# An antibody Fv against a UPF0033 domain protein

The starting design is an antibody Fv whose heavy chain (HC) and light chain (LC) meet adjoining surfaces of a UPF0033 domain-containing protein from Alphaproteobacteria.

Target: MENTPNGLLDAQGLKCPLPVLRARKSIRSIEIGAMLTVLATDPAAPDDFKAFCDQAGHELISSKDVDGVITITLRRGR

Starting design: VH: EVQLVESGGGVVQPGRSLRLSCAASGFTFSRRTMHWVRQAPGKGPEWVAVIYGPTGVIHSADSVKGRFTISRDNSFNTLYLQMNSLGPEDTAVYYCARRGELRPGRPGQKYLDFWGQGTLVTVSS VL: QSVLTQPPSVSGAPGQRVTISCTGSSSNTEFLENMHWYQQLPGRAPKLLIFDDDERPSGVPDRFSGSKSGTSASLAITGLQTEDEAYYYCQSFDSFLTVLVFGGGTKVTVL

This is the structural model for those sequences.
């Protein structure tokens, strides 16, 4: 049973660097250890979020593209 | 021809549950993001919940979080809203609505391009 | 209070121009995306009228137009007709809270 609330960021239609800039703010509103789900359509988003997680101390859990909608799941590390 | 037909509304006592259905036709249901929006008498619309297509991700308004659950059955082209712990503040017409398609290279396209006719939910003793 | 503020009512004679404003609150204006507009005729569901600030769906007469300047959006109806008497709602997306937000609505009365 999960006790940590998760977050959602709908960044569809936004282009680099906006999805990561929005995620940087959104991730502060969830607890450490909780997950943020990001919806994106910019093809650069998976690489950008990998870099973001590495630099900010978060964990990239998954990145999955279904019909041009990319679902990125990351866990807040700090 | 696009159709969205809501059903399942009615009069219920406070604390009870109700499940709304929305039958969809005329488009590829599984690919489209779907919403529930409600409108209390004499008030403007209030967003309730979304289920994203094709991903299946769900999200709901704080006012209903923990009580209402959006879901879909793509085999029957049907959207659902399970409403638990209903109170008088939940009295409204409930609309099933479809999000417009995102256009490549265009940001910020989160509008509802088609609405059903709605189903009335009244929570009263 | 609605996140998007609209006047409660506007009126005009047939053939005149009316405008409806829609303004985000100061606390969330930076997170609101494009503005969309819906017409709700008496006893009917809302219907999309304008999307992405100024785009008109097929079938909507060109006497309906949308615009956005700074923090405020506007819907204009020119050549006002009796069938335009309805409620009009603005809607945006709050990208921080990840929610759709609606205005409280404006009743247009045709005199």
């Amino acid at each position: 049973m999960e006790n940590t609330p998760n977050g959602l960021l709908d960044a569809q239609g936004l282009k680099c660097p906006l999805p990561v800039l929005r995620a940087r703010k959104s991730i502060r509103s969830i607890e450490i250890g909780a997950m943020l789900t990001v919806l994106a359509t910019d093809p650069a988003a998976p690489d950008d979020f990998k870099a973001f997680c590495d630099q900010a101390g978060h964990e990239l859990i998954s990145s999955k593209d279904v019909d041009g909608v990319i679902t990125i799941t990351l866990r807040r590390g700090r | 021809e696009v159709q969205l037909v809501e059903s399942g509304g009615g009069v219920v006592q406070p604390g009870r549950s109700l499940r709304l259905s929305c039958a969809a036709s005329g488009f590829t249901f599984s690919r489209r993001t779907m919403h529930w929006v409600r409108q209390a008498p004499g008030k403007g619309p209030e967003w309730v919940a979304v289920i994203y297509g094709p991903t299946g991700v769900i999200h709901s308004a704080d006012s209903v979080k923990g009580r209402f659950t959006i879901s879909r059955d793509n085999s029957f082209n049907t959207l659902y809203l399970q409403m638990n712990s209903l109170g008088p503040e939940d009295t409204a017409v409930y609309y099933c609505a479809r999000r417009g398609e995102l256009r490549p290279g265009r940001p910020g396209q989160k509008y509802l391009d088609f609405w059903g006719q709605g189903t009335l939910v009244t929570v009263s003793s | 209070q609605s996140v998007l503020t609209q006047p409660p009512s506007v009126s005009g004679a047939p053939g005149q121009r009316v405008t409806i404003s829609c303004t985000g609150s100061s606390s969330n204006t930076e997170f609101l995306e494009n503005m969309h507009w819906y017409q709700q005729l008496p006893g009917r569901a809302p219907k999309l009228l304008i999307f992405d600030d100024d785009e008109r769906p097929s079938g909507v007469p060109d006497r309906f137009s949308g615009s956005k300047s700074g923090t405020s959006a506007s819907l204009a109806i020119t050549g006002l007709q009796t069938e335009d008497e309805a409620y009009y709602y603005c809607q945006s997306f709050d990208s921080f809270l990840t929610v759709l937000v609606f205005g409280g609505g404006t009743k247009v009365t045709v005199l």

Numbering is sequential along each chain, and residues without an HC or LC label belong to the target. CDR-H2 lies across strand residues L8, D10, L39, V66 and V69, and CDR-H3 reaches the loop around Q12. The LC faces a helix bearing R22 and K25.

All structures and effects on binding here are computational judgments drawn from modelled complexes, not measurements. Each round alters the template, the best design so far, and is compared with it.

## The strands and neighbouring loop

Round 1 makes HC T55H, which ranks worse. Threonine rests against target V69, and histidine reaches L39 as well. The added contact brings no benefit, perhaps because a bulky polar ring suits this nonpolar patch poorly.

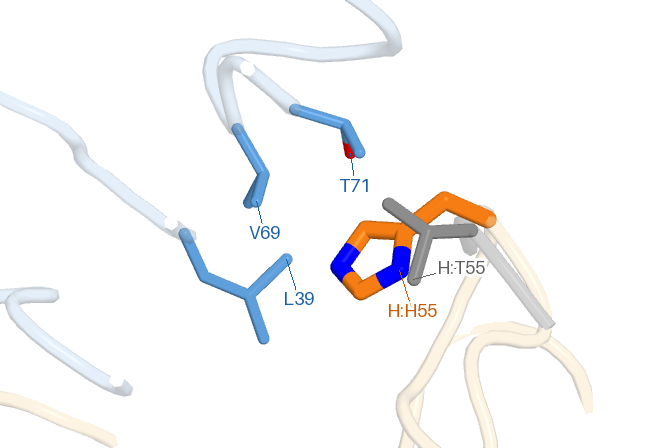
HC T55H near target L39, V69 and T71, with the old side chain gray, the new one orange and target residues blue. Only one of the repeated predictions is pictured each time, with dashes for its possible hydrogen bonds; the discussion ignores those that don't recur across predictions.

Round 2, HC R106S+K110D, is predicted to destabilize the complex. HC 106 only brushes the target loop with either side chain. HC K110 lies against D10 and hydrogen-bonds to the Q12 backbone, whereas aspartate loses that bond and brings negative charge close to D10. Repulsion is a plausible cause, though the substitutions are not tested separately.

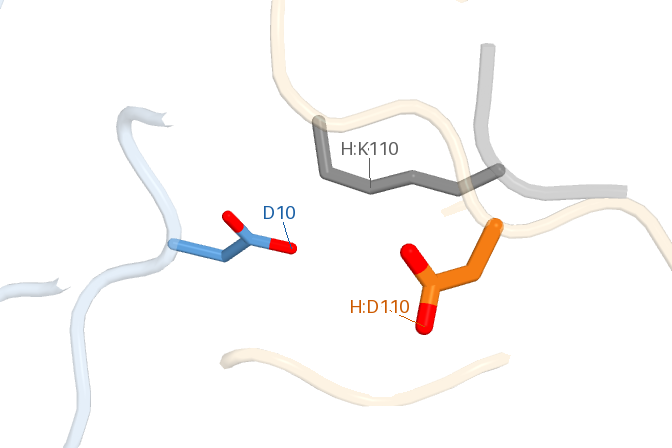
HC K110D beside target D10, with the old binder overlaid on the new pose.

## The basic helix

With LC F31D in round 3, the modelled interface improves. Phenylalanine merely leans on target K25, while aspartate forms a salt bridge with it. Complementing the lysine's charge appears more valuable than covering its side chain. This design becomes the template.

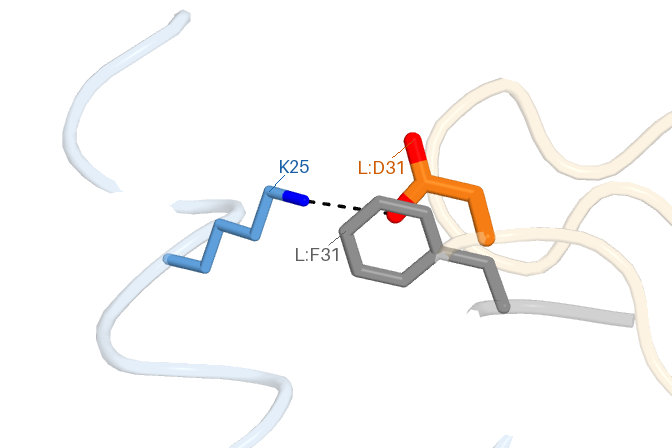
LC F31D beside target K25.

## CDR-H2 on the strands

HC Y52S, in round 4, ranks far worse. Tyrosine hydrogen-bonds to target D10 while its ring lies against D10 and L39. Serine keeps a hydroxyl but probably lacks the reach for either job, and the complex can no longer be modelled reliably.

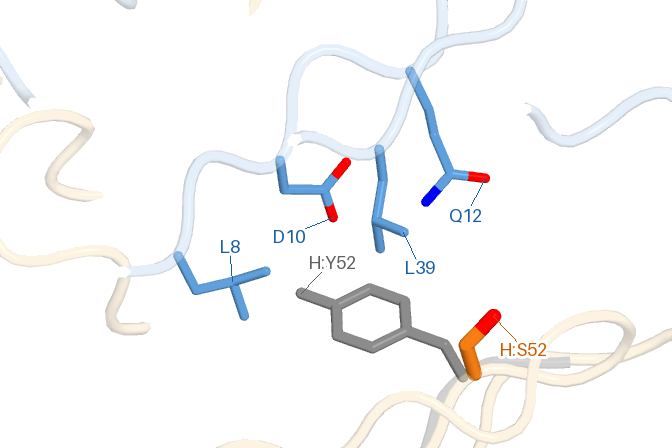
HC Y52S with target L8, D10, Q12 and L39.

Round 5 introduces HC P54S and is predicted to bind worse. Proline nestles against target V66, D67 and V69. Serine gains a hydrogen bond to D67 but gives up both valines, suggesting that nonpolar contact, and perhaps proline's rigidity, matters more.

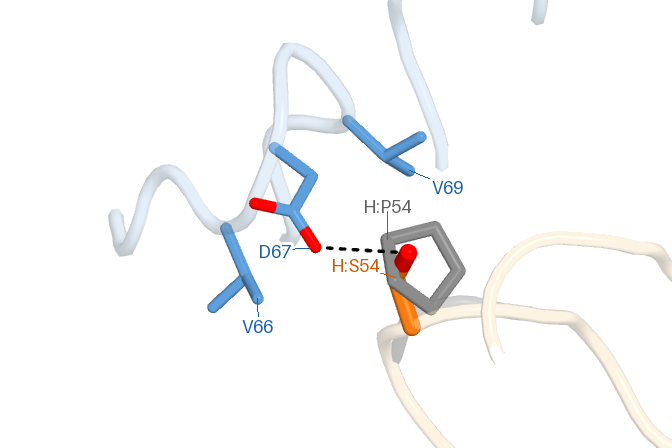
HC P54S with target V66, D67 and V69.

In round 6, HC T55V is predicted to stabilize the complex. Both side chains touch target V69, and nearby HC P54 loses its contact with D67. Valine keeps threonine's branched shape but has a methyl in place of the hydroxyl. Together with the histidine result, this suggests a preference for a compact hydrophobic residue. The template now includes HC V55.

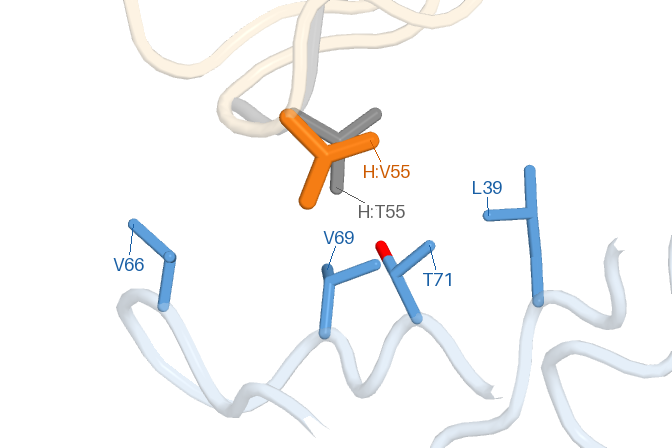
HC T55V with target L39, V66, V69 and T71.

## CDR-H3 at the loop

Round 7 combines HC G100A+P107I and ranks better. HC 100 has no persistent target contact before or after, and isoleucine touches L14 as proline does. Elsewhere, HC R99 gains a salt bridge with D10, while HC G105 loses a backbone hydrogen bond to G13. CDR-H3 may be settling differently, but neither substitution can be credited alone. Both enter the template.

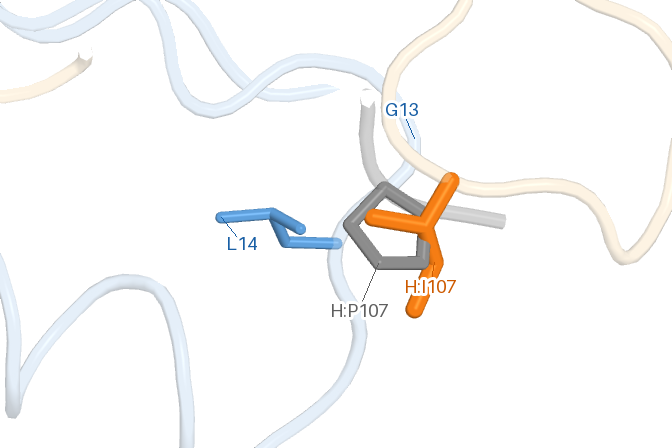
HC P107I near target G13 and L14.

HC I107V, in round 8, leaves the ranking about level. Valine retains the contact with target L14 and also meets G13, so either branched side chain seems adequate. The template keeps isoleucine.

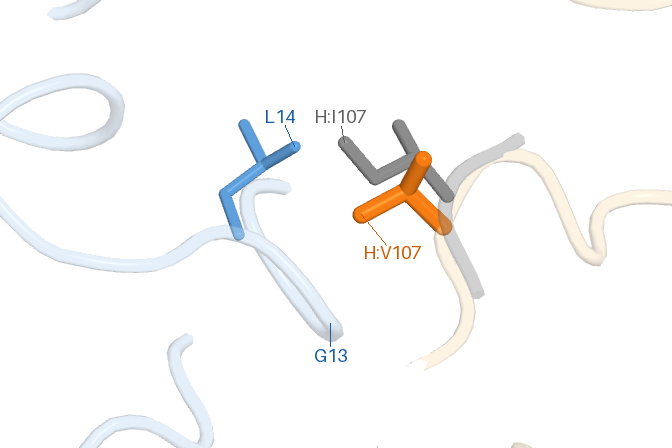
HC I107V near target G13 and L14.

## Around D10 and D67

Round 9 makes HC Y52G, and the modelled interface deteriorates sharply. Glycine has no side chain to replace tyrosine's hydrogen bond to target D10 or its contact with L39. As with serine, no dependable binding geometry emerges, which points to the tyrosine as an anchor.

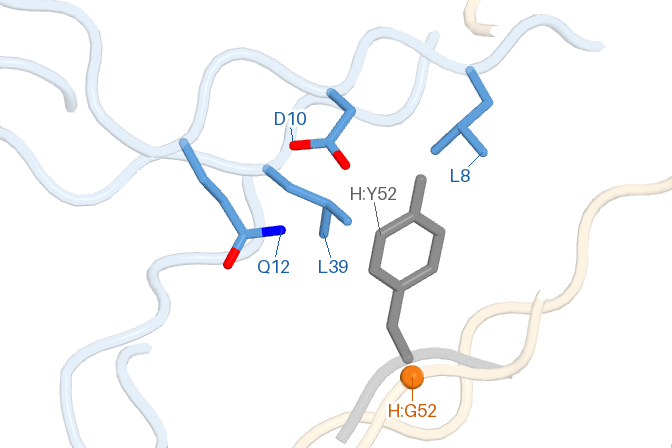
HC Y52G with target L8, D10, Q12 and L39.

For HC G53Y in round 10, predicted binding is essentially unchanged. Glycine makes no lasting contact, while tyrosine touches and hydrogen-bonds to target D67. Other contacts shift: HC V55 moves from V69 to T71, HC I107 leaves L14, and LC E30 loses its salt bridge with K25, while HC K110 and LC S95 gain hydrogen bonds. Gains and losses may cancel, and the template stays.

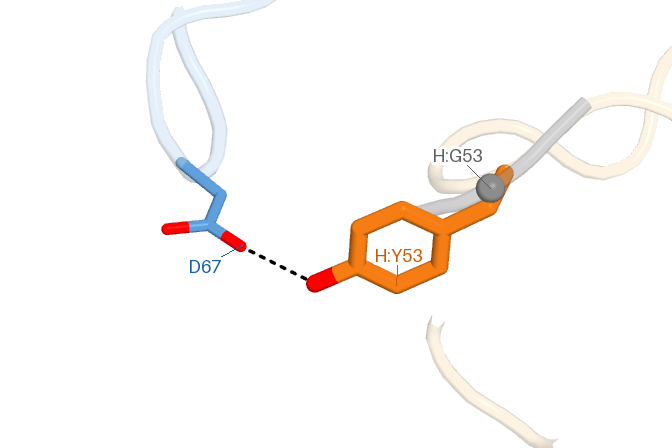
HC G53Y beside target D67.

Round 11, HC Y52W+K110R, ranks worse. Tryptophan preserves tyrosine's contacts and adds target L8. Arginine turns lysine's simple contact with D10 into a salt bridge and hydrogen-bonds to the Q12 backbone. However, HC R99 loses its own bridge to D10. The arginines may compete, or the larger ring may fit less well; the paired change cannot distinguish these explanations.

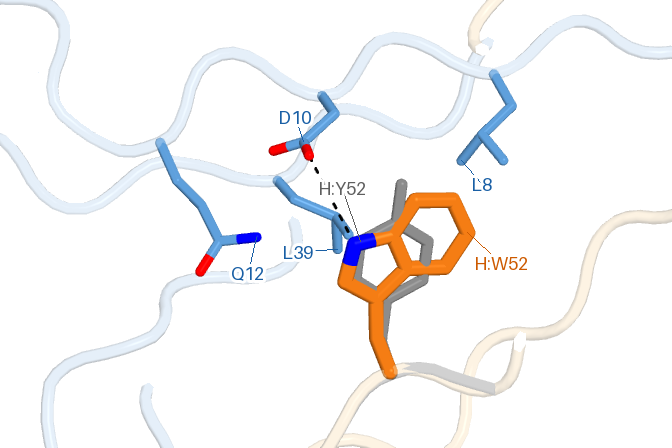
HC Y52W with target L8, D10, Q12 and L39.

## CDR-L3 on the helix

LC F96H makes little difference to the ranking in round 12. Phenylalanine lies against target K25 and S29, and histidine keeps the K25 contact while hydrogen-bonding to S29. A polar ring seems to serve about equally well.

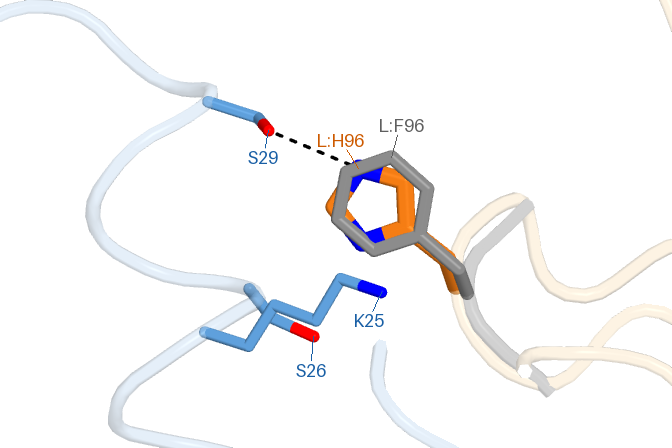
LC F96H with target K25, S26 and S29.

Round 13 tries LC F96L, with no appreciable change in the modelled interface. Leucine touches target K25 but not S29, suggesting that neither an aromatic ring nor the S29 contact is essential. The template retains phenylalanine.

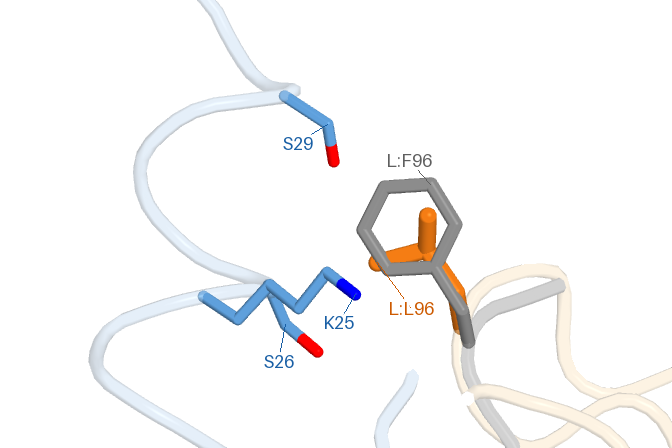
LC F96L with target K25, S26 and S29.

## The edges of the site

In round 14, HC G53K+I58K is predicted to bind far worse. Lysine at HC 53 only grazes target D67 and V69, adding little over glycine. HC I58 touches T4 and makes a backbone hydrogen bond with N3, but its replacement loses both and just skims L8. HC V55 also leaves V69, and new LC hydrogen bonds to R22 and D10 do not compensate. Losing hold of the target's N-terminal segment may contribute, although neither substitution is isolated.

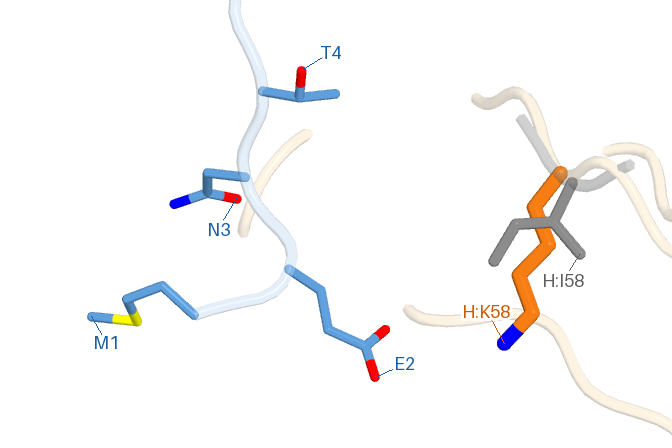
HC I58K near target M1, E2, N3 and T4.

LC S95G, in round 15, ranks worse. Serine and glycine both make only glancing contact with target L9 and R22. Elsewhere, LC F96 shifts from S29 to S26, and hydrogen bonds to the target backbone appear. The contacts do not explain the decline, though glycine could loosen CDR-L3.

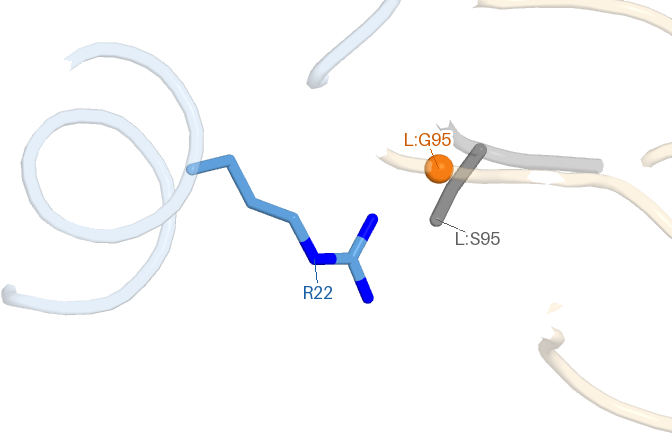
LC S95G near target R22.

## The patch beside D67

Round 16 introduces HC P54D, which is predicted to destabilize the complex severely. Proline's contacts with target V66 and V69 give way to a carboxylate near acidic D67. LC E30 also loses its salt bridge with K25, while CDR-H2 gains contacts with E2 and N3. Repulsion on top of lost packing would explain why aspartate fares so poorly.

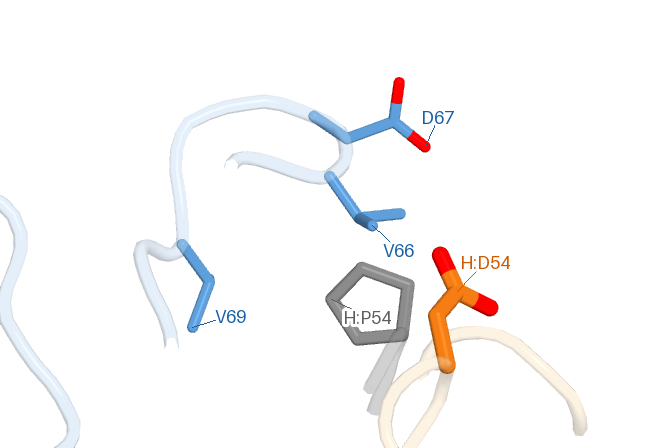
HC P54D with target V66, D67 and V69.

Round 17 repeats HC P54S on the current template, and the modelled interface deteriorates. Serine again trades the target valines for a hydrogen bond to D67, and the bridge from LC E30 to K25 disappears. The preference for proline thus holds in both backgrounds.

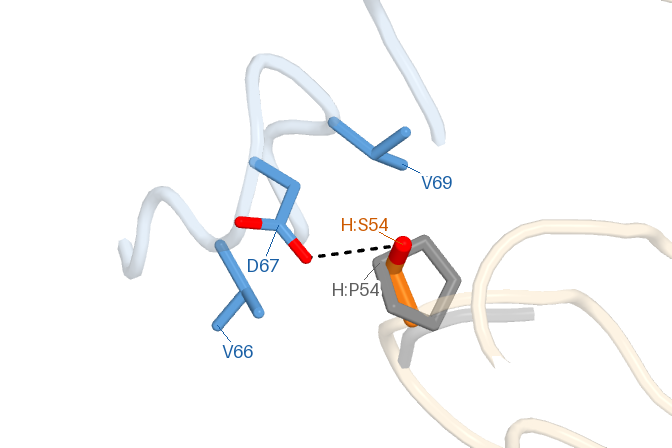
HC P54S on the current template, with target V66, D67 and V69.

## The resulting design

The best design is that of round 7, carrying LC F31D and HC T55V+G100A+P107I. It ranks far better than the start, and its interface is predicted with confidence.

Final design: VH: EVQLVESGGGVVQPGRSLRLSCAASGFTFSRRTMHWVRQAPGKGPEWVAVIYGPVGVIHSADSVKGRFTISRDNSFNTLYLQMNSLGPEDTAVYYCARRAELRPGRIGQKYLDFWGQGTLVTVSS VL: QSVLTQPPSVSGAPGQRVTISCTGSSSNTEDLENMHWYQQLPGRAPKLLIFDDDERPSGVPDRFSGSKSGTSASLAITGLQTEDEAYYYCQSFDSFLTVLVFGGGTKVTVL

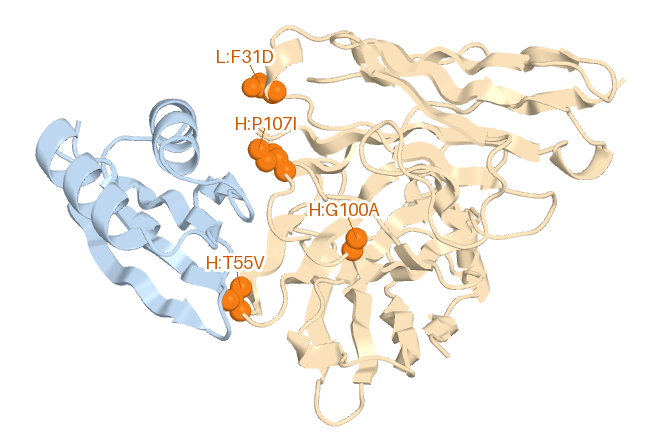
The whole final complex, with the target pale blue, the binder pale orange and side chains that differ from the start as orange spheres.

## What this target wants

On the strands, the predictions favor tyrosine at HC 52, spanning target D10 and L39, with proline at HC 54 and a compact hydrophobic residue at HC 55 covering the V66 and V69 patch. In the best model, HC R99 and HC K110 flank D10, HC R31 pairs with D67, and HC I58 holds the N-terminal segment, though none of these is tested alone.

On the helix, the predictions favor acidic partners: LC D31 joins LC E30 at target K25, while LC E33 pairs with R22. There is latitude at LC 96, where phenylalanine, histidine and leucine rank alike, and at HC 107, which accepts isoleucine or valine.

The models argue against small residues at HC 52, serine or aspartate at HC 54, histidine at HC 55 and glycine at LC 95. Negative charge close to D67, and probably D10, is also disfavored. An added hydrogen bond does not reliably help, especially when it costs nonpolar packing.